# An antibody against ribosomal protein eL30

An arginine projects from a helix of the target, between a phenylalanine and a valine and one turn from a lysine, so positive charge and nonpolar surface lie side by side. The target is large ribosomal subunit protein eL30 from Thermoprotei, and the binder is an antibody Fv.

Target sequence: MSQGVSVDSIIKNIVRGGKITIGFRVSSKLLKMGKLKAVILAEGSPKNIVSDTLYYARLGGVPVIMFKGSSMDLGGLIGKPFPVTVIGIIDPGNVSMDTIKEVAIK

Starting design: VH: QVELVQSGAEVKKPGESLKISCKGSGYDFTKHIVGWVRQAPGKGLEWMGEILPEVGYIEYSPSFQGQVTISADKSISTAYLQWSSLKASDTAMYYCARDSDSTDALHYWGQGTLVTVSS VL: DIALTQPASVSGSPGQSITISCTGTSSYVGNGYFLSWYQQHPGKAPKLMIYEANKRPSGVSNRFSGSKSGNTASLTISGLQAEDEADYYCSSSADGMGTIVFGGGTKLTVL

This is the structural model for those sequences.
């Protein structure tokens, strides 16, 4: 899976085919309620967003896909003209949870 | 175009119940947090609480916990603020507000609902 | 306890620059990400002027700028105009996960 598919490609496939939320506040509330299957986090986001997202994901056993880049880079990856810090994944669509767990940070 | 339209002004007596509304249009109502802000006459802004309609997640300011009920009806894209028993100190302007797609700040505001509670 | 402290009033003459301060803890002000400023004219809803401490939304004049140093944020209005006369509020959310708070507000008078 990871051998033939980049993290960037997995992110694009989830956003294209899945049900997601964009933004830290919306995604963090869903994360706290246990409503997310996974979360995508831009590594270059503000420190408190990164640390809080990681904290609540760990508490809930929710996989974190770390995007290596700025929030502007993540926005660009998914076709948005604005910075994106956190993407909440309600439904990964055609991307399996095994694939997500394989590329998620440990 | 994002728009938040609130219900009209209310004149009430202490002890009466009240439910005011905030209808969102021009966006996916369920995917954005709607917050409620109080402003007593001549006073500042106070955040009361918020709801994420997608899942019904509600967070209250400690000052307003147990004092009001926040709710939403996704089928008509409307958020509500409600009192079971009004007090004279509830006299205030009440705003609903929403973030933008690009910020976590309160970018969009309703026009306000004036609530007057007097004997 | 007030989480964000603002002066009650400030004044300036047309064409001057004025600064409104907002002081709080490192949680509310120091990180700056959730720090925002709102303008409110009498009888009107607030309008977002600054977000993330120093960024302007589309449609807000570049006469308005935000900054922070330590646990104090500042809204600066240059080239003061009569229509700038309004109440100004800073706002933040500790940790970004907590409740939103507003400062007590500052009445700007244009002399």
């Amino acid at each position: 899976m990871s051998q033939g598919v980049s993290v960037d490609s997995i992110i694009k496939n989830i956003v294209r085919g899945g049900k997601i939320t964009i933004g830290f506040r919306v995604s963090s509330k869903l994360l706290k309620m246990g409503k997310l299957k996974a979360v995508i986090l831009a590594e270059g986001s503000p420190k408190n967003i990164v640390s809080d997202t990681l904290y609540y994901a760990r508490l809930g056993g929710v996989p974190v896909i770390m995007f290596k880049g700025s929030s502007m880079d993540l926005g660009g990856l998914i076709g948005k003209p604005f910075p994106v810090t956190v993407i909440g994944i309600i439904d990964p669509g055609n991307v399996s949870m095994d694939t997500i767990k394989e590329v998620a940070i440990k | 175009q994002v728009e938040l339209v609130q219900s009209g002004a209310e004149v009430k007596k202490p002890g009466e119940s009240l439910k005011i509304s905030c209808k969102g249009s021009g966006y996916d109502f369920t995917k954005h947090i709607v917050g409620w802000v109080r402003q007593a006459p001549g006073k500042g802004l106070e955040w009361m609480g918020e709801i994420l309609p997608e899942v019904g997640y509600i967070e209250y300011s400690p000052s307003f916990q147990g004092q009001v009920t926040i709710s939403a009806d996704k089928s008509i894209s409307t958020a509500y603020l409600q009192w079971s028993s009004l007090k004279a100190s509830d006299t205030a302007m009440y705003y609903c507000a929403r973030d933008s797609d690009s910020t976590d700040a309160l970018h969009y505001w309703g026009q306000g609902t004036l609530v007057t509670v007097s004997s | 306890d007030i989480a964000l402290t603002q002066p009650a009033s400030v004044s300036g003459s047309p064409g001057q620059s004025i600064t409104i301060s907002c002081t709080g803890t490192s949680s509310y002000v120091g990180n700056g990400y959730f720090l925002s400023w709102y303008q409110q004219h009498p009888g009107k809803a607030p309008k977002l002027m600054i977000y993330e401490a120093n960024k302007r939304p589309s449609g807000v004049s570049n006469r308005f700028s935000g900054s922070k140093s330590g646990n104090t944020a500042s809204l600066t209005i240059s080239g003061l105009q009569a229509e700038d006369e309004a109440d100004y509020y800073c706002s933040s959310s500790a940790d970004g996960m907590g409740t939103i708070v507003f400062g007590g507000g500052t009445k700007l008078t244009v002399l």

All structures here come from models, and all effects on binding are predicted from them rather than measured. Numbering runs sequentially along each chain, without an antibody numbering scheme. Each variant is compared with the template, the best design so far.

## The helix and its flanks

Heavy-chain Glu54 forms a salt bridge with target Lys19, and light-chain Ile100 rests on target Arg25. What comes of changing glutamate 54 to aspartate and isoleucine 100 to leucine?

Result: The calculation disfavors the variant and finds no reliable pose for it. Both edits preserve chemical character, so reach or shape may matter, though their effects cannot be separated.

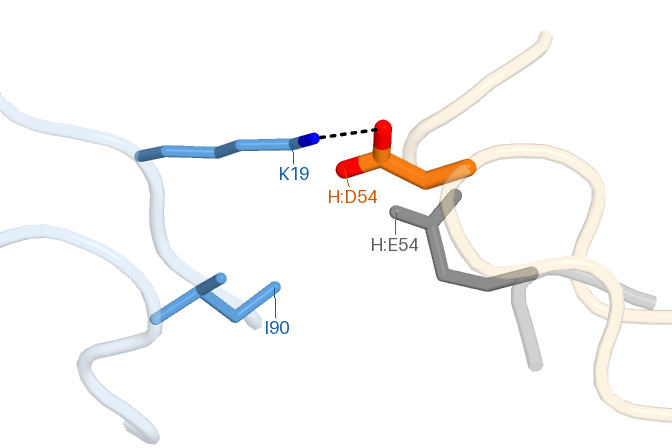
Heavy-chain glutamate 54 to aspartate near target Lys19 and Ile90, with the old side chain gray, the new one orange and target residues blue. The close-ups each come from a single predicted structure, whose polar contacts are dashed; the text follows the consensus of the predictions, so the two can differ.

Light-chain Tyr33 touches target Ile49, while light-chain Met97 lies against target Ser28, Lys32 and Tyr56. How does a variant with tyrosine 33 to methionine and methionine 97 to aspartate fare?

Result: The pair is expected to hurt greatly, and its placement is uncertain. A short, charged aspartate may be a poor substitute for methionine's flexible nonpolar surface.

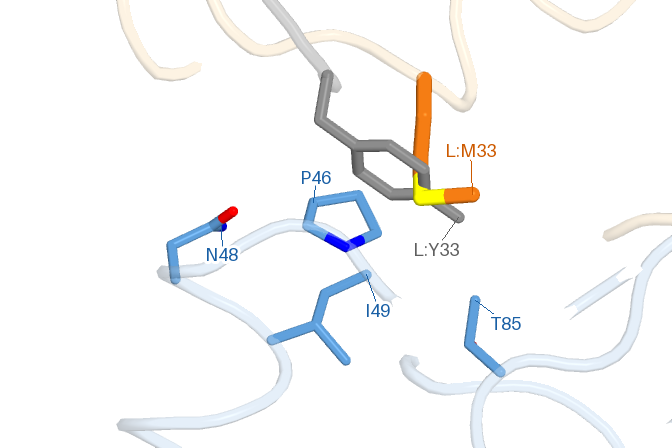
Light-chain tyrosine 33 to methionine near target Pro46, Asn48 and Ile49.

Heavy-chain Glu50 forms salt bridges with target Arg25 and Lys29, and light-chain Ile100 touches the same arginine. What if the edits are glutamate 50 to alanine and isoleucine 100 to methionine?

Result: This variant is strongly disfavored, with no dependable pose. Losing both salt bridges is a likely cause, although the second edit may contribute.

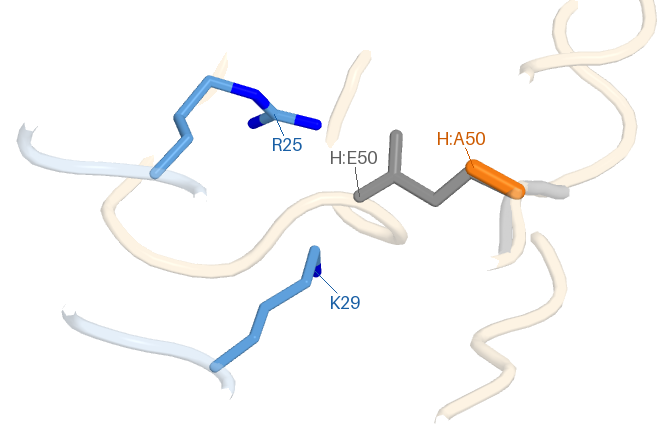
Heavy-chain glutamate 50 to alanine, overlaid on the template's pose beside target Arg25 and Lys29.

Heavy-chain Leu52 contacts target Val26 and Leu30, and heavy-chain Tyr57 contacts target Lys29 and Met33. What follows from leucine 52 to tyrosine with tyrosine 57 to aspartate?

Result: The edits are expected to hurt. No trustworthy pose shows why, but a bulky ring at position 52 may crowd the helix.

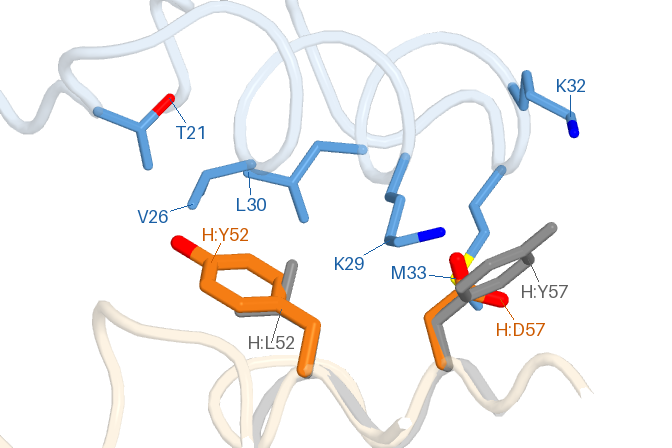
Heavy-chain leucine 52 to tyrosine and tyrosine 57 to aspartate, overlaid on the template's pose near target Val26, Lys29, Leu30 and Met33.

Light-chain Phe34 sits against target Phe24. What does phenylalanine 34 to glutamine do on its own?

Result: It is disfavored by the calculation, and the binder's position becomes uncertain. A polar amide probably cannot replace the contact between two aromatic rings.

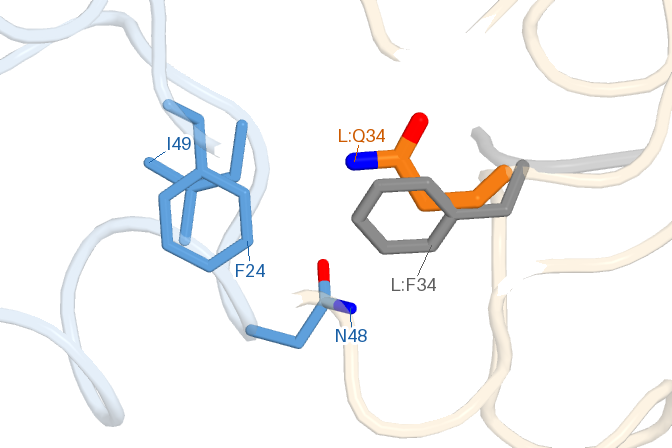
Light-chain phenylalanine 34 to glutamine near target Phe24, Asn48 and Ile49.

Light-chain Asp95 has no consistent contact with the target. Does changing aspartate 95 to asparagine matter?

Result: The prediction hardly moves, and the edit is not kept. Asparagine only grazes target Asp52, suggesting a peripheral position.

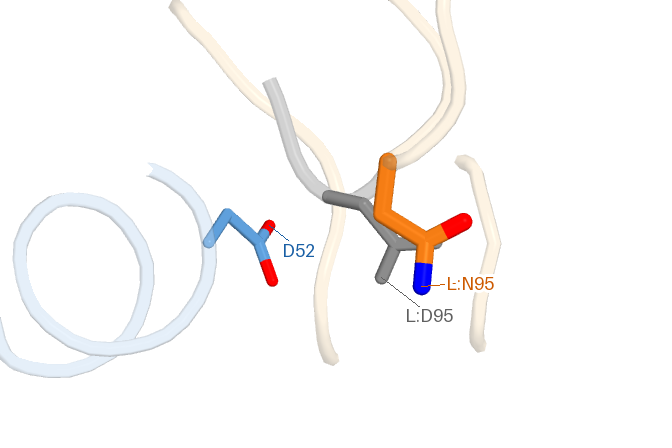
Light-chain aspartate 95 to asparagine beside target Asp52.

Heavy-chain Glu50 pairs with target Arg25 and Lys29, and light-chain Tyr33 meets target Ile49. What about glutamate 50 to tyrosine with tyrosine 33 to methionine?

Result: The calculation strongly disfavors them, so the starting design remains the template. No reliable pose emerges, but removing the acid between two positive charges is a plausible cause.

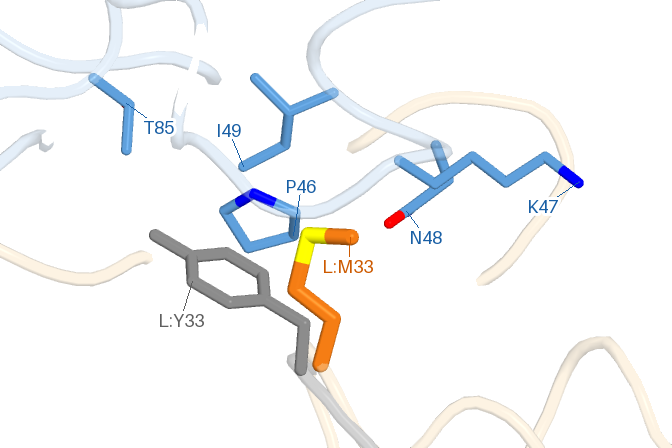
Light-chain tyrosine 33 to methionine, overlaid on the template's pose near target Pro46, Asn48 and Ile49.

## The heavy-chain loops

Heavy-chain Ser102, in CDR-H3, touches target Phe82. What is the effect of serine 102 to glutamate?

Result: The edit is expected to help greatly, and this variant becomes the template. Glu102 still lies against Phe82. Elsewhere, heavy-chain Lys31 loses its close approach to the like-charged target Lys19 and hydrogen-bonds to the backbone of target Ile20. Heavy-chain Glu54 gains contact with target Leu30, and heavy-chain Asp101 with target Ile22. The benefit may therefore come from reseating several loops.

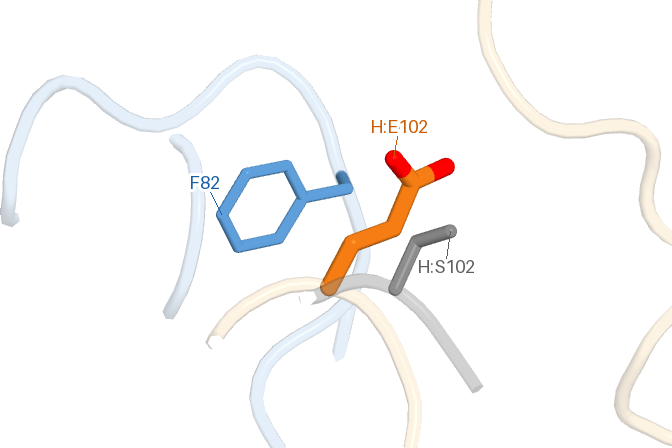
Heavy-chain serine 102 to glutamate beside target Phe82.

Heavy-chain Val55 now touches target Leu30 and Lys35, while heavy-chain Glu102 meets target Phe82. How do valine 55 to glutamate and glutamate 102 to isoleucine compare with this template?

Result: They are heavily disfavored and yield no credible pose. The variant both removes the newly favored glutamate and puts a charge beside a leucine, and either could be costly.

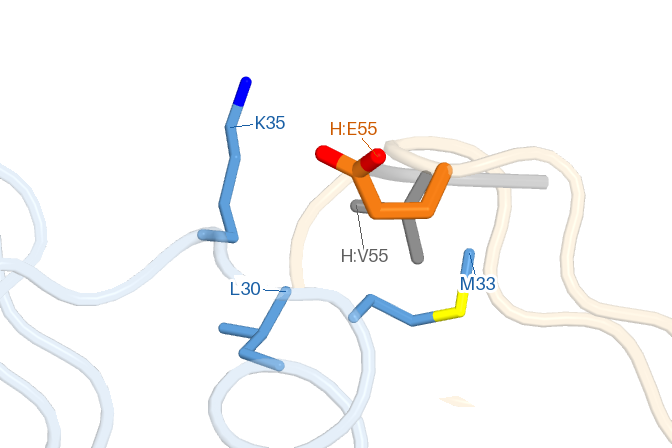
Heavy-chain valine 55 to glutamate, overlaid on the template's pose near target Leu30, Met33 and Lys35.

Heavy-chain Tyr57 leans on target Lys29 and Met33. Heavy-chain Asp104 touches target Arg25 and hydrogen-bonds to its backbone. What happens with tyrosine 57 to aspartate and aspartate 104 to glutamate?

Result: The calculation favors the pair, and both edits enter the template. Asp57 forms a salt bridge with target Lys29. Glu104 contacts target Gly23, Phe24 and Arg25, hydrogen-bonding to the backbone of the last two, while light-chain Ile100 loses its contact with Arg25. The longer acid may better reach the exposed amides at the start of the helix, but neither edit can take sole credit. Since Asp57 is accommodated here, Tyr52 looks the likelier problem in the earlier pairing, although the template differs.

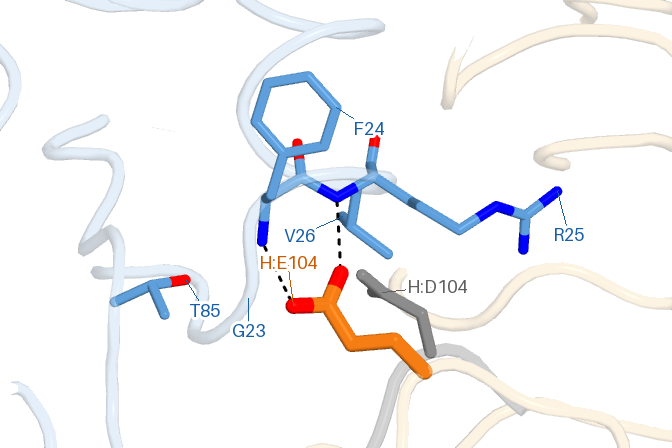
Heavy-chain aspartate 104 to glutamate near target Gly23, Phe24 and Arg25.

Heavy-chain Ile33 spans target Arg25, Val26 and Lys29, and heavy-chain Glu102 touches target Phe82. What do isoleucine 33 to valine and glutamate 102 to serine bring?

Result: Together they are expected to hurt badly. Val33 only brushes Arg25, and Ser102 holds no steady contact. Heavy-chain contacts with target Thr21, Met33 and Phe24 are also lost. Shortening both side chains appears to loosen the wider interface.

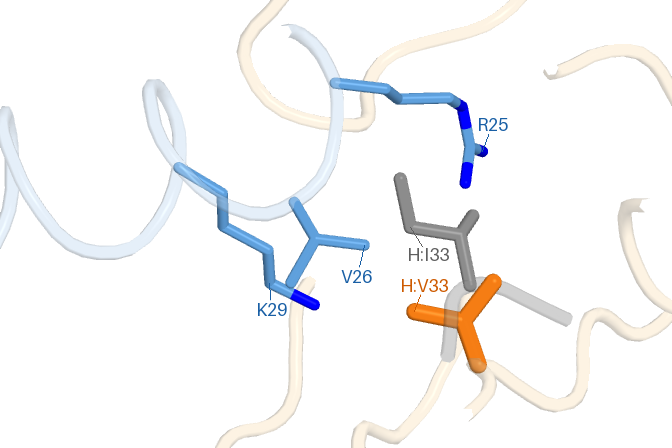
Heavy-chain isoleucine 33 to valine near target Arg25, Val26 and Lys29.

In this template, heavy-chain Lys31 touches target Thr21, and heavy-chain Glu54 touches target Leu30. What comes of lysine 31 to leucine with glutamate 54 to tyrosine?

Result: The variant is favored and becomes the template. Both new side chains reach target Ile90, and Tyr54 retains the Leu30 contact. The old charges form no salt bridges at this stage, so nonpolar surface probably suits the patch better. Each edit's share is unknown.

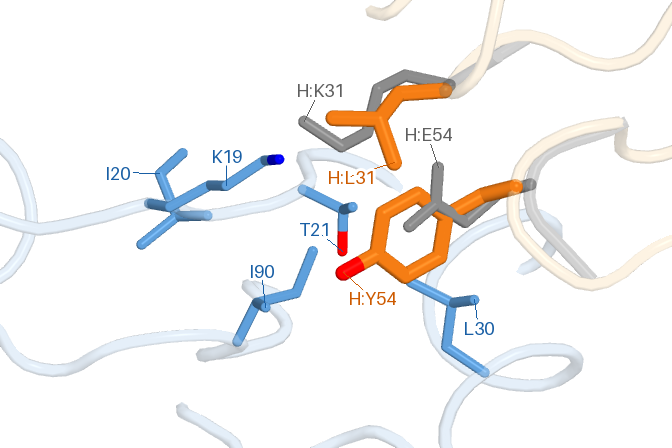
Heavy-chain lysine 31 to leucine and glutamate 54 to tyrosine near target Thr21, Leu30 and Ile90.

Heavy-chain Glu59, initially salt-bridged to target Lys29, now only skims it. What does glutamate 59 to methionine do?

Result: The calculation is indifferent, and the template stands. Methionine's contact is just as faint, perhaps because heavy-chain Glu50 and Asp57 already occupy the lysine.

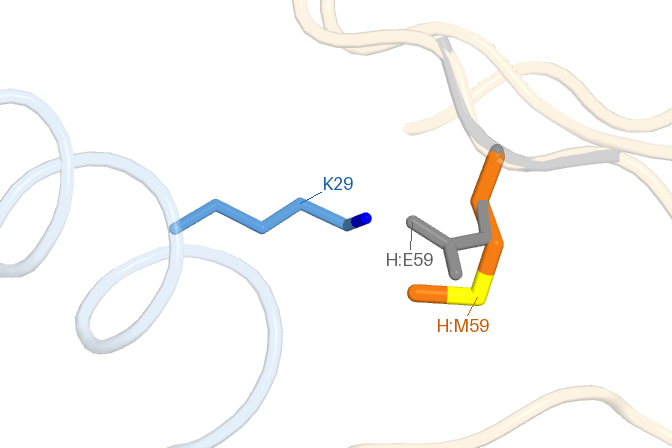
Heavy-chain glutamate 59 to methionine beside target Lys29.

## The light-chain rim and the helix face

Light-chain Tyr33 rests on target Ile49. How does tyrosine 33 to asparagine fare?

Result: It is expected neither to help nor to hurt, and is not adopted. Asparagine touches target Pro46 and hydrogen-bonds to target Asn48, apparently an even trade.

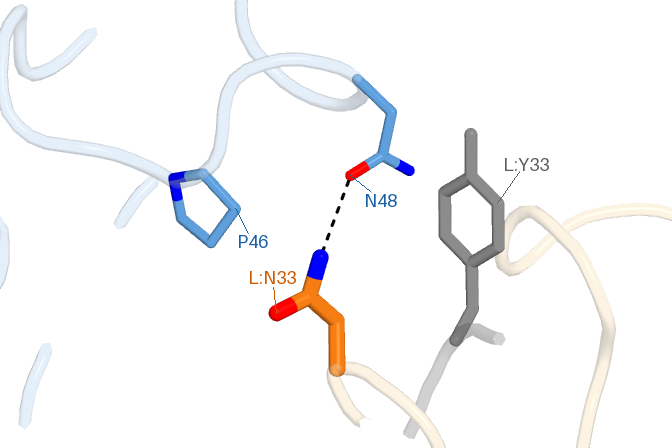
Light-chain tyrosine 33 to asparagine near target Pro46 and Asn48, with the template overlaid on the variant's pose.

Heavy-chain Glu50 still bridges target Arg25 and Lys29. What if glutamate 50 to tyrosine is the only edit?

Result: It is strongly disfavored, leaving no reliable pose. This isolates position 50, and every variant lacking its glutamate fares similarly, suggesting that the paired salt bridges anchor the interface.

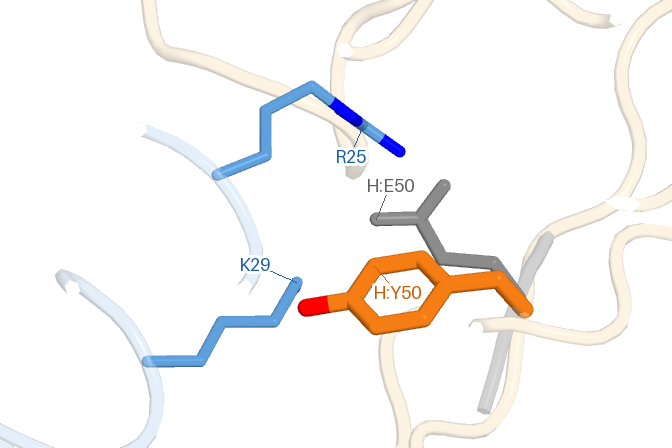
Heavy-chain glutamate 50 to tyrosine, overlaid on the template's pose beside target Arg25 and Lys29.

With light-chain Tyr33 still against target Ile49, what follows from tyrosine 33 to isoleucine?

Result: Predicted binding is about the same, so tyrosine stays. Isoleucine contacts target Pro46, Asn48 and Ile49, but heavy-chain Tyr54 loses target Leu30 and light-chain Lys55 loses target Pro83. The gains and losses may cancel.

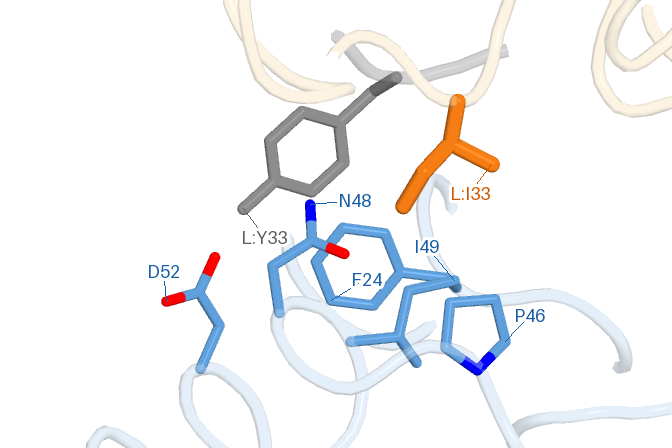
Light-chain tyrosine 33 to isoleucine near target Pro46, Asn48 and Ile49.

Light-chain Gly96 makes only glancing contact with target Arg25. What is the effect of glycine 96 to leucine?

Result: The calculation shows no clear preference, and the template is retained. Leucine reaches target Phe24, Asn48, Ile49 and Asp52, and light-chain Met97 gains target Lys29. However, light-chain Phe34 loses Phe24, so the new contacts may merely replace a useful one.

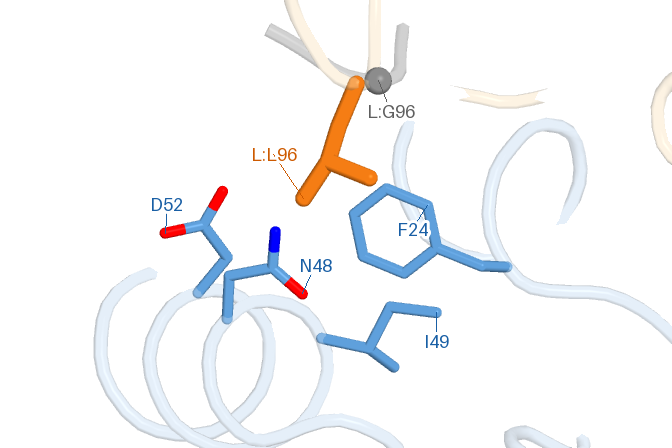
Light-chain glycine 96 to leucine near target Phe24, Asn48, Ile49 and Asp52.

## The whole interface

The best design carries five heavy-chain edits: lysine 31 to leucine, glutamate 54 to tyrosine, tyrosine 57 to aspartate, serine 102 to glutamate and aspartate 104 to glutamate. The calculation strongly favors it over the start and models its interface with confidence.

Final design: VH: QVELVQSGAEVKKPGESLKISCKGSGYDFTLHIVGWVRQAPGKGLEWMGEILPYVGDIEYSPSFQGQVTISADKSISTAYLQWSSLKASDTAMYYCARDSDETEALHYWGQGTLVTVSS VL: DIALTQPASVSGSPGQSITISCTGTSSYVGNGYFLSWYQQHPGKAPKLMIYEANKRPSGVSNRFSGSKSGNTASLTISGLQAEDEADYYCSSSADGMGTIVFGGGTKLTVL

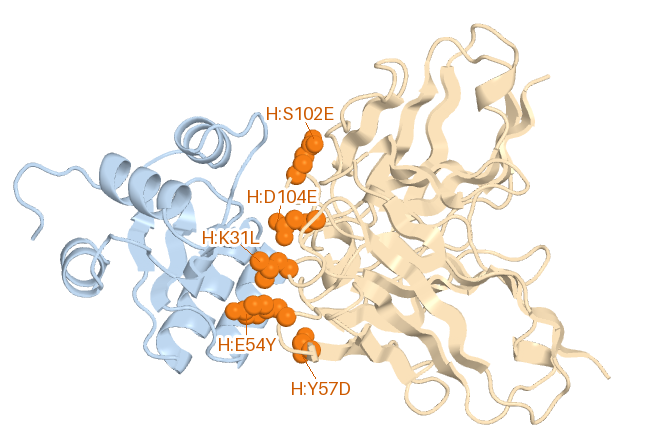
The final complex, with the target pale blue, the binder pale orange and side chains that differ from the start as orange spheres.

The predictions favor acids around the target's basic helix: heavy-chain Glu50 for Arg25 and Lys29, heavy-chain Asp57 for Lys29, and heavy-chain Glu104 for the backbone at the helix's start. They also favor glutamate at heavy-chain 102, beside target Phe82.

Around these charges, they favor nonpolar and aromatic side chains. Heavy-chain Ile33, Leu52 and Val55 line the helix, heavy-chain Leu31 and Tyr54 cover target Ile90, and light-chain Phe34 and Met97 meet target Phe24. Support for most of these comes from paired edits.

Heavy-chain 59 and light-chain 33, 95 and 96 accept some substitutions without predicted gain. The clearest edits to avoid are removing the heavy-chain Glu50 charge and replacing light-chain Phe34 with a polar amide. Less directly, the predictions also argue against shrinking or charging the nonpolar side chains along the helix.